# Design review: a minibinder for the mannitol-specific phosphotransferase enzyme IIA component

Target, the enzyme IIA component from the Terrabacteria group: MKKVLELENIKVNLNSVSKEEAIRFAGEHLLNLGYVQKEYIDSMLRRENNLTTYIGNHVAIPHGDTGSASLVKTTGIVFHHYKKGVDFGKEKAHFIIGIASKDNYHLEILANIAEIFSDADLVKSFLKKEVTVEKVFKLLQGE

Starting minibinder, 77 residues: SLEEIFQRIANKAKIIFDSPEKYSVQEFKDFKKEVEDALKLFLEELKKGEGDLVRLRIRIITLELIRDQLIYLIENS

Backbone model:
Amino acid sequence: MKKVLELENIKVNLNSVSKEEAIRFAGEHLLNLGYVQKEYIDSMLRRENNLTTYIGNHVAIPHGDTGSASLVKTTGIVFHHYKKGVDFGKEKAHFIIGIASKDNYHLEILANIAEIFSDADLVKSFLKKEVTVEKVFKLLQGE
Amino acid sequence: SLEEIFQRIANKAKIIFDSPEKYSVQEFKDFKKEVEDALKLFLEELKKGEGDLVRLRIRIITLELIRDQLIYLIENS
Repeated sequence: MKKVLELENIKVNLNSVSKEEAIRFAGEHLLNLGYVQKEYIDSMLRRENNLTTYIGNHVAIPHGDTGSASLVKTTGIVFHHYKKGVDFGKEKAHFIIGIASKDNYHLEILANIAEIFSDADLVKSFLKKEVTVEKVFKLLQGE
Repeated sequence: SLEEIFQRIANKAKIIFDSPEKYSVQEFKDFKKEVEDALKLFLEELKKGEGDLVRLRIRIITLELIRDQLIYLIENS
């Protein structure tokens, strides 16, 4: 079974792009890792246009729109860190977590994301320091 | 409470999605309706703009993904 998150799923210190380009890049990363069919990328864009996937604390969680589970091959996430953030409207997302989810795995992933990223002080502190793939991996593993 | 509703749905989703072959299409449809009703309540709560909005938005996303998995199961049963 392919792991939900590995070091290759993480990219850090990306240069800012538009919201649409950032979501597309997350979807392309999911596609290249074999988690989704190509059509999932456009479903992620449609979902953002319906109701933003920005959740606060500098985090967005792009995922497919209604009925897109058929486009998911296996559950996985990609984690992108943008050094200067991506404009999601009135606030910037520094972390973009692209989710392809099937079965029960999305419940555990979202619970973990909630524990980490609902803590505004932790997110702020993490962003003050140098961001590396290893530090992100440890953060998501609960270290 | 919204907390109790979310926990009930999340627990039921774990059980159903662990062994979906044990359930009928009608059971998936009934659960999907329950999830859709919860989504309406959570979206109305989000409009108030109060409390832990990060957790609320994550729970809405969780409910959406549960609904989408049920749509898949209904169409592919």

The site combined a hydrophobic patch, including target I55, I61, L110, I113 and A114, with polar surroundings: target R47 and H63, the loop carrying T66, and the stretch from S101 to H106. The binder laid helix 3 across this surface, while helix 1 reached target N104 and L107. All structures and binding effects here were computed, not measured, and may be mistaken.

Each trial edited the reference, meaning the best design up to that point. Edits always name binder residues.

## Helix 3 and the target's K102–L107 stretch

Trial 1 made I66T, replacing an isoleucine that rested against target L107. The edit was predicted to boost binding, and the variant became the reference. The threonine hydrogen-bonded to target H106 through both backbone and side chain, although binder K14 lost its bond to target N104. A small hydroxyl-bearing residue probably suited the neighboring histidine better than a purely hydrophobic one.

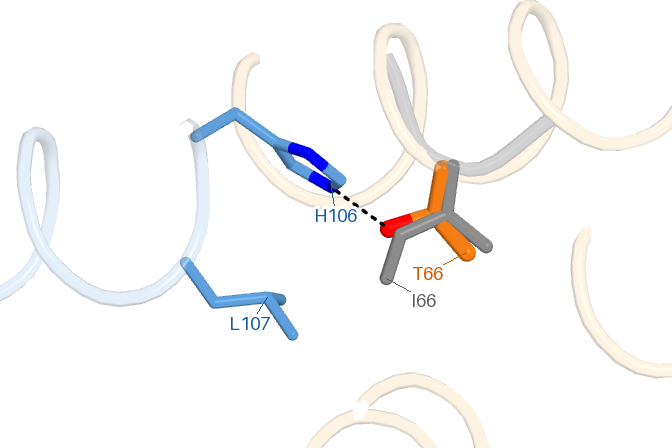
I66T beside target H106 and L107, with the old side chain gray, the new one orange and target residues blue. Here and below, any dashes link polar atoms that lie close in one sampled model; some don't hold up in repeat predictions, and the text doesn't count them.

Trial 2 combined D68N+Q69V. Binder D68 had touched target T66 and bonded to the G67 backbone, while binder Q69 lay against target D103 and bonded to its backbone. Predicted binding was stronger, and both edits were carried forward. Binder N68 kept the T66 contact but bonded to the backbone of target D65, and V69 settled against target K102. Binder K14 regained its bond, and L65 reached target I99. Valine may have suited the hydrocarbon stem of the lysine, though this trial alone could not separate the edits.

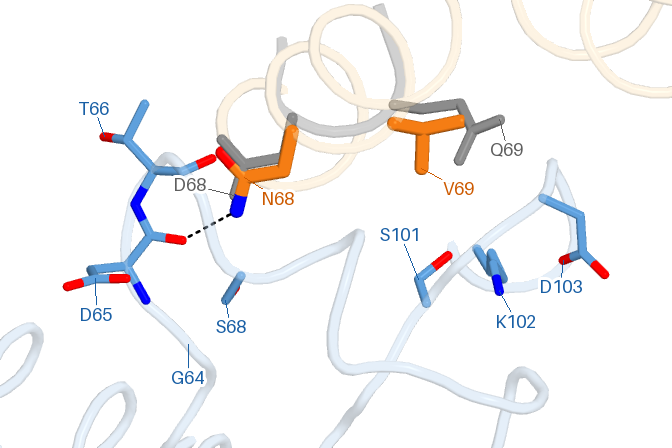
D68N+Q69V with target D65, T66, K102 and D103 among the surrounding residues.

## The flanks and the site at target R47

In trial 3, F17M+R67K changed a helix 1 phenylalanine lying against target D103 and N104, and an arginine touching target T66. The pair was predicted to be harmless but no help, so the reference stayed. Methionine retained the N104 contact, lysine only grazed target T66, and binder T62 and N68 gained hydrogen bonds. Neither the aromatic ring nor the arginine appeared essential.

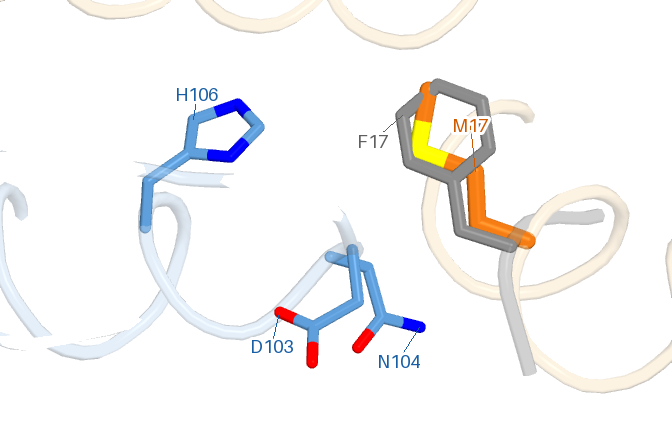
F17M near target D103, N104 and H106.

Trial 4 applied D52Q to a loop residue that only brushed target S118. Predicted binding was essentially unchanged, and the edit was not kept. The glutamine found no lasting partner, suggesting that the charge at this peripheral position mattered little.

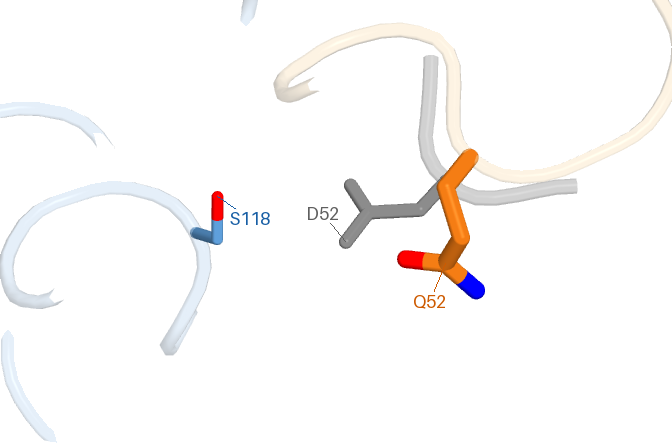
D52Q next to target S118.

Trial 5 made F17L+E64P. Binder F17 had contacted target D103 and N104, and binder E64 had formed a salt bridge with target R47 and a hydrogen bond with H63. The combination was computed to be strongly unfavorable. The binder could no longer be placed reliably, so no new contacts could be read. Proline was the likelier cause, since it removes the acid and tends to disrupt a helix, but a contribution from leucine could not be excluded.

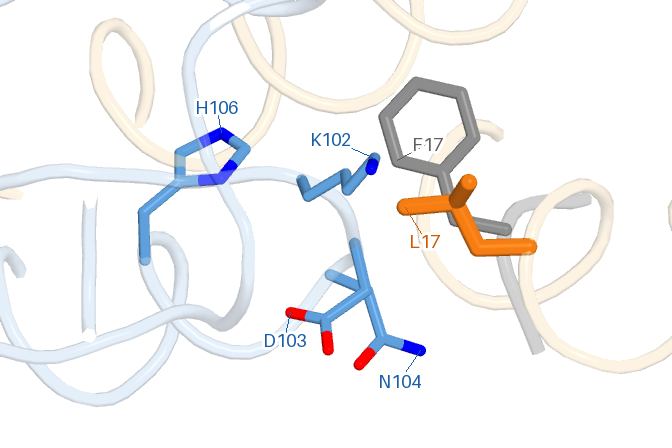
F17L overlaid on the reference pose, with target K102, D103, N104 and H106.

## The ends of helix 3 and the hydrophobic patch

Trial 6 paired D18K+Y72R. Binder D18 lay at the fringe of target N104, and Y72 leaned on target A69, S70 and K102. The modelled interaction stayed about as strong, leaving the reference in place. Binder K18 remained marginal. The arginine bonded to the backbones of target A69 and V72 and still touched K102, but brought a positive charge close to that lysine. Repulsion may have offset the new bonds.

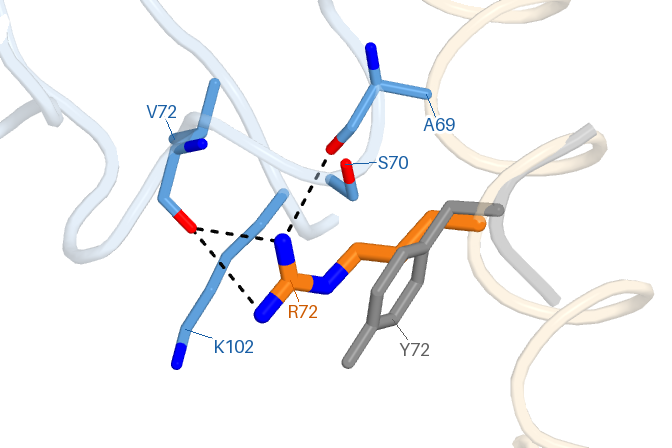
Y72R among target A69, S70, V72 and K102.

Trial 7, R55H+N68I, altered an arginine that skimmed target A114 and S118, and the asparagine that met target D65 and T66. The edits were computed to be neutral and were dropped. Histidine was just as loosely engaged, while isoleucine gave up the backbone hydrogen bond and contacted target A69. That bond seemed dispensable, or else new packing, including binder I61 against target L110, made up for it.

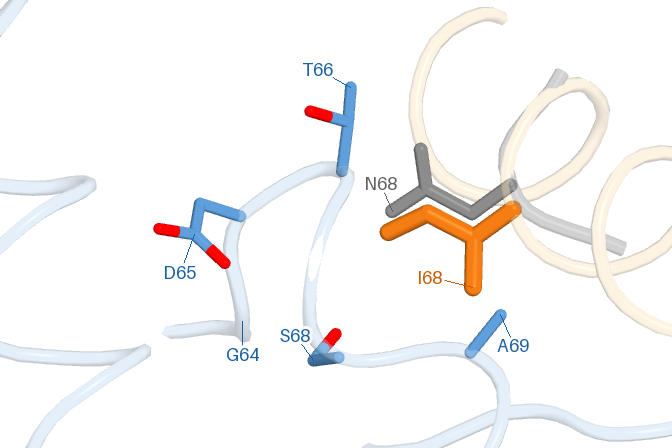
N68I with target G64, D65, T66, S68 and A69.

Trial 8 introduced I58V+T66D. Binder I58 had nestled among target I55, L110, I113 and A114, and binder T66 had bonded to target H106. Predicted binding held level, and the reference was retained. The shorter valine lost target I55 and I113, while aspartate kept a side-chain bond to H106, consistent with position 66 suiting a small polar residue. A new bond from binder R55 to target S118 may have helped cover the lost packing.

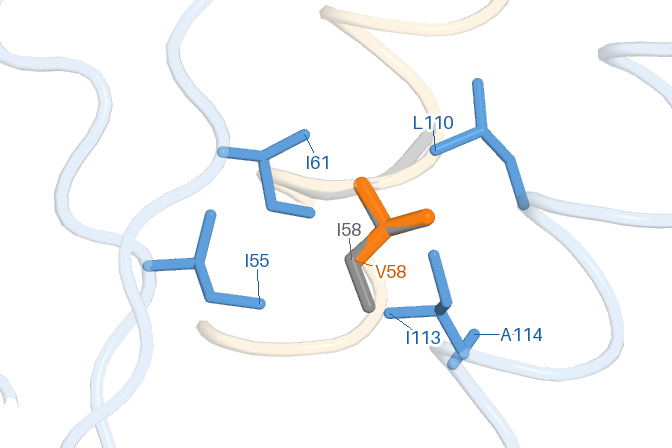
I58V against target I55, I61, L110, I113 and A114.

Trial 9 tested R55K alone, at the arginine lightly touching target A114 and S118. It was predicted to be harmless, with no gain to carry forward. Lysine made only a glancing contact with S118. As with histidine earlier, the position appeared to contribute little directly.

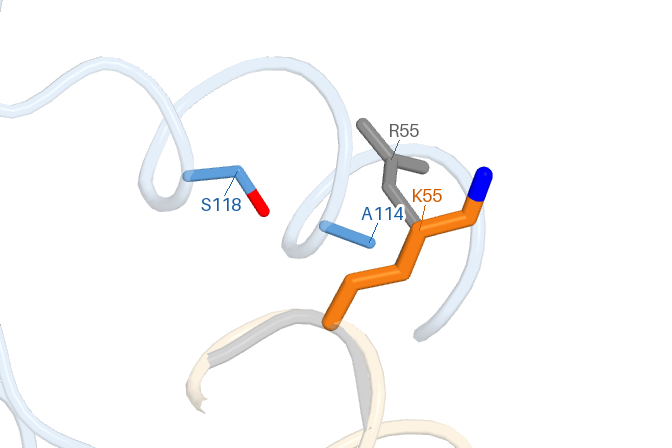
R55K near target A114 and S118.

## Helix 1 and the polar rim

Trial 10 placed D18L at the edge of the interface, where aspartate had scarcely reached target N104. Predicted binding did not shift appreciably, and the reference stood. Leucine made equally little contact, so this position was probably too remote for a hydrophobic side chain to add useful packing.

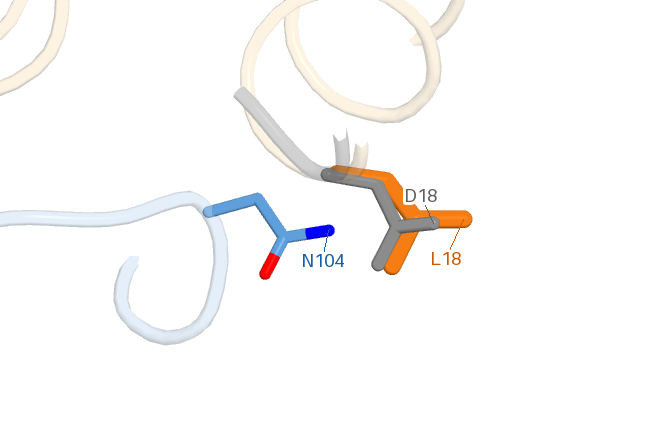
D18L beside target N104.

In trial 11, I71Y enlarged a side chain that rested on target T66. The edit was computed to be neutral and was not adopted. Tyrosine covered both T66 and G67 of the target, and binder N68 gained a bond to the target G64 backbone. Extra contact along this loop apparently brought little benefit.

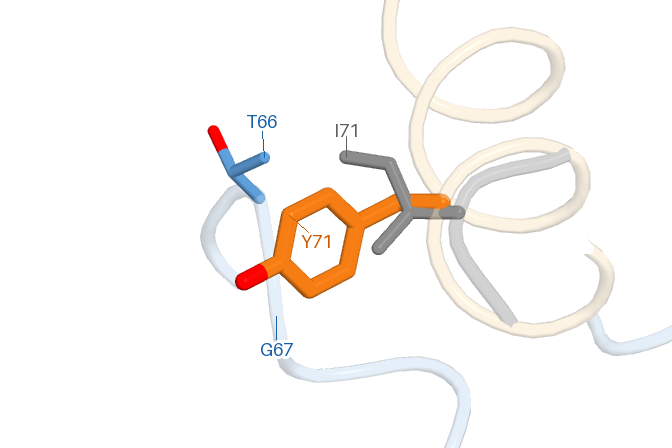
I71Y alongside target T66 and G67.

Trial 12 made F17I+E64L, replacing the ring beside target D103 and N104 and the acid that engaged target R47 and H63. Predicted binding was far weaker, and no dependable bound arrangement emerged. Leucine is comfortable in helices, so backbone disruption was a poorer explanation here than with proline. Loss of the glutamate's polar interactions could account for both results, although both variants also changed F17.

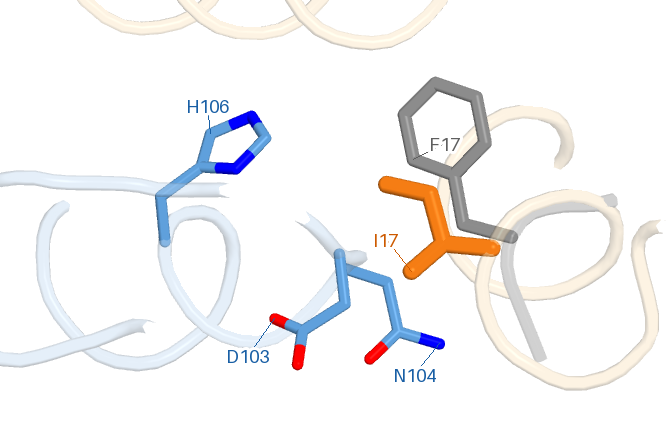
F17I superimposed on the reference pose, with target D103, N104 and H106.

Trial 13 introduced lysines through A13K+L43K. Binder A13 had made faint contact with target N104 and L107, as had L43, on helix 2, with target L51. The pair was predicted to diminish binding greatly. Binder K13 bonded to target H106 and touched L107, while K43 had no stable partner. Binder K14 and T66 lost their backbone bonds to the target, and L65 lost target I99. Lysine may have crowded the H106 region, or losing leucine may have loosened the binder's own fold; the contacts did not settle which.

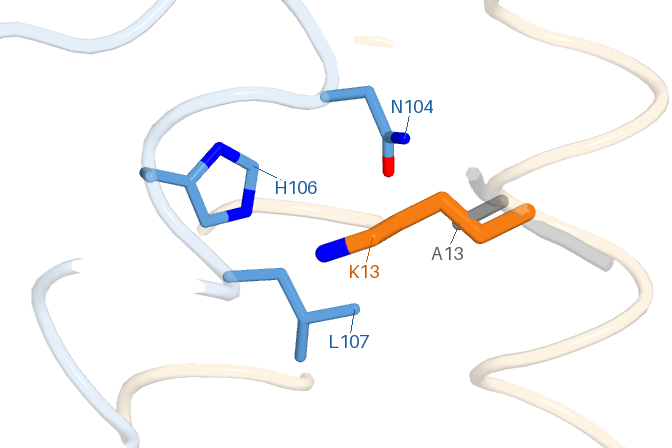
A13K with target N104, H106 and L107.

## The middle of helix 3, around target H63

Trial 14 combined I61T+E64D. Binder I61 had sat against target I61 and H63, and E64 had linked target R47 and H63. The modelled interaction got weaker. Threonine preserved the old contacts and added target L110, while aspartate kept the salt bridge but lost the bond to H63. The shorter acid probably could not serve both partners, though placing a polar threonine on a hydrophobic surface may also have cost something.

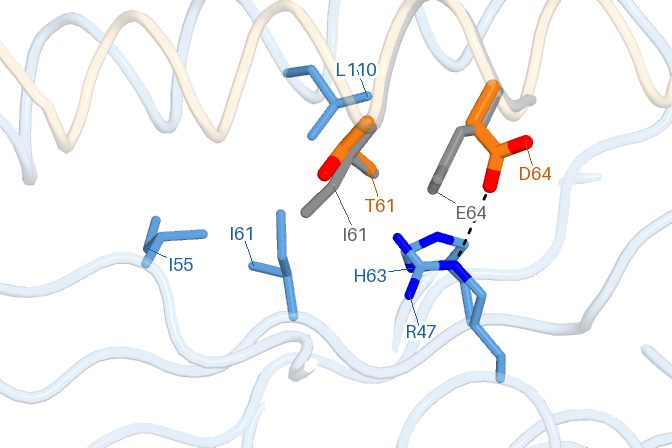
I61T+E64D facing target R47, I55, I61, H63 and L110.

Trial 15 made the single edit L65N, where leucine had fitted among target H63, I99 and H106. It was predicted to be harmful. Asparagine retained only the H106 contact, and added packing elsewhere against target L107 and L110 did not compensate. This recess appeared to need the hydrophobic surface that leucine supplied and an amide could not.

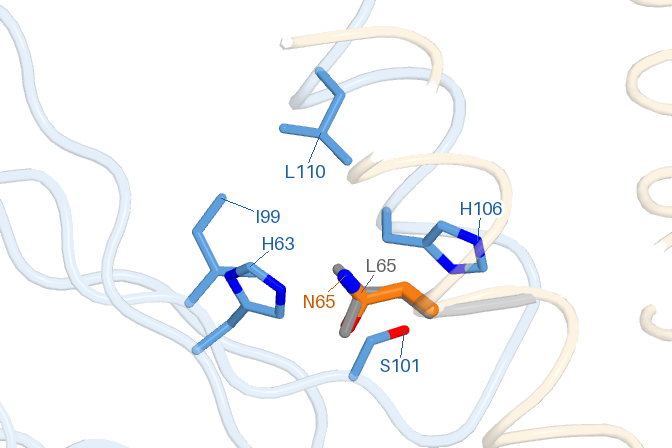
L65N among target H63, I99, S101, H106 and L110.

Trial 16, N68D, restored the starting residue where asparagine had touched target T66 and bonded to the D65 backbone. Predicted binding was about the same, so N68 stayed. Aspartate again touched target T66 and bonded to the G67 backbone. Because this variant still carried V69, it pointed to Q69V as the main source of the gain in trial 2.

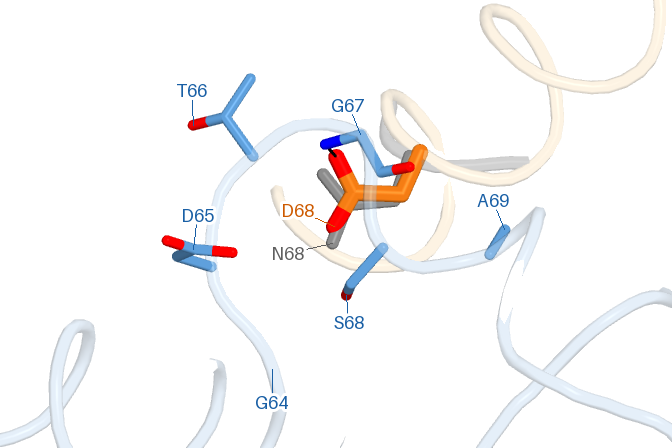
N68D along target residues G64 to A69.

Trial 17 made D18Q+E64R, changing the aspartate on the outskirts of target N104 and the glutamate paired with target R47 and H63. The modelled interaction got much weaker, and the binder's placement became uncertain. Position 18 had accepted lysine and leucine, so the charge reversal was the likely cause: arginine would remove the salt bridge and face the positive target R47.

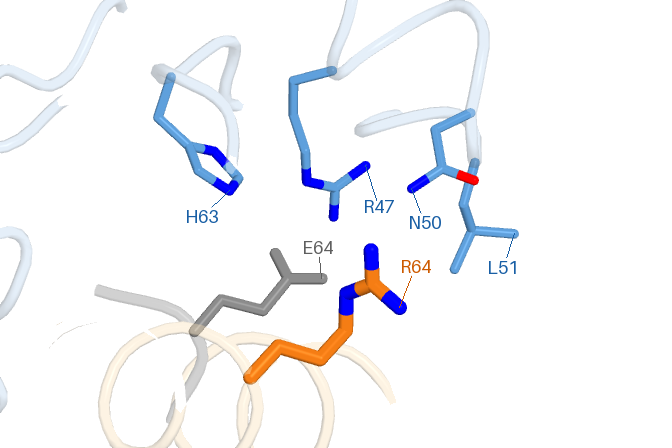
E64R laid onto the reference pose, with target R47, N50, L51 and H63.

## The interface as a whole

The best design came from trial 2 and carried I66T+D68N+Q69V. Its predicted binding was far stronger than that of the starting design, and its interface was modelled with confidence.

Final sequence: SLEEIFQRIANKAKIIFDSPEKYSVQEFKDFKKEVEDALKLFLEELKKGEGDLVRLRIRIITLELTRNVLIYLIENS

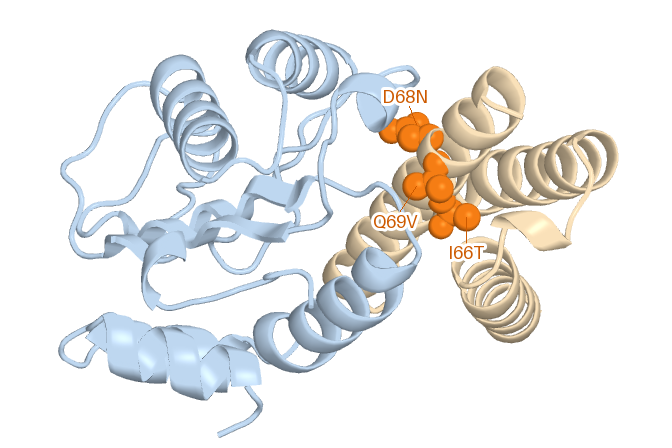
The final complex, with the target pale blue, the binder pale orange and side chains that differ from the start as orange spheres.

The predictions favored a helix presenting hydrophobic V54, I58 and I61 to the patch around target I55 and I61, with binder L65 reaching target H63, I99 and H106. They favored glutamate at binder position 64, long enough to engage both target R47 and H63. The gains were associated with a small hydrogen-bonding residue at position 66, facing target H106, and a compact hydrophobic one at 69, against target K102. Binder positions 18, 52, 55, 67, 68, 71 and 72 accepted the alternatives tried without predicted benefit.

The predictions argued against a polar residue such as asparagine at 65 and against replacing E64, although every edit at 64 came with another. They also disfavored lysines at 13 and 43 together. I61T, F17L and F17I remained doubtful, having appeared only alongside a change to that glutamate.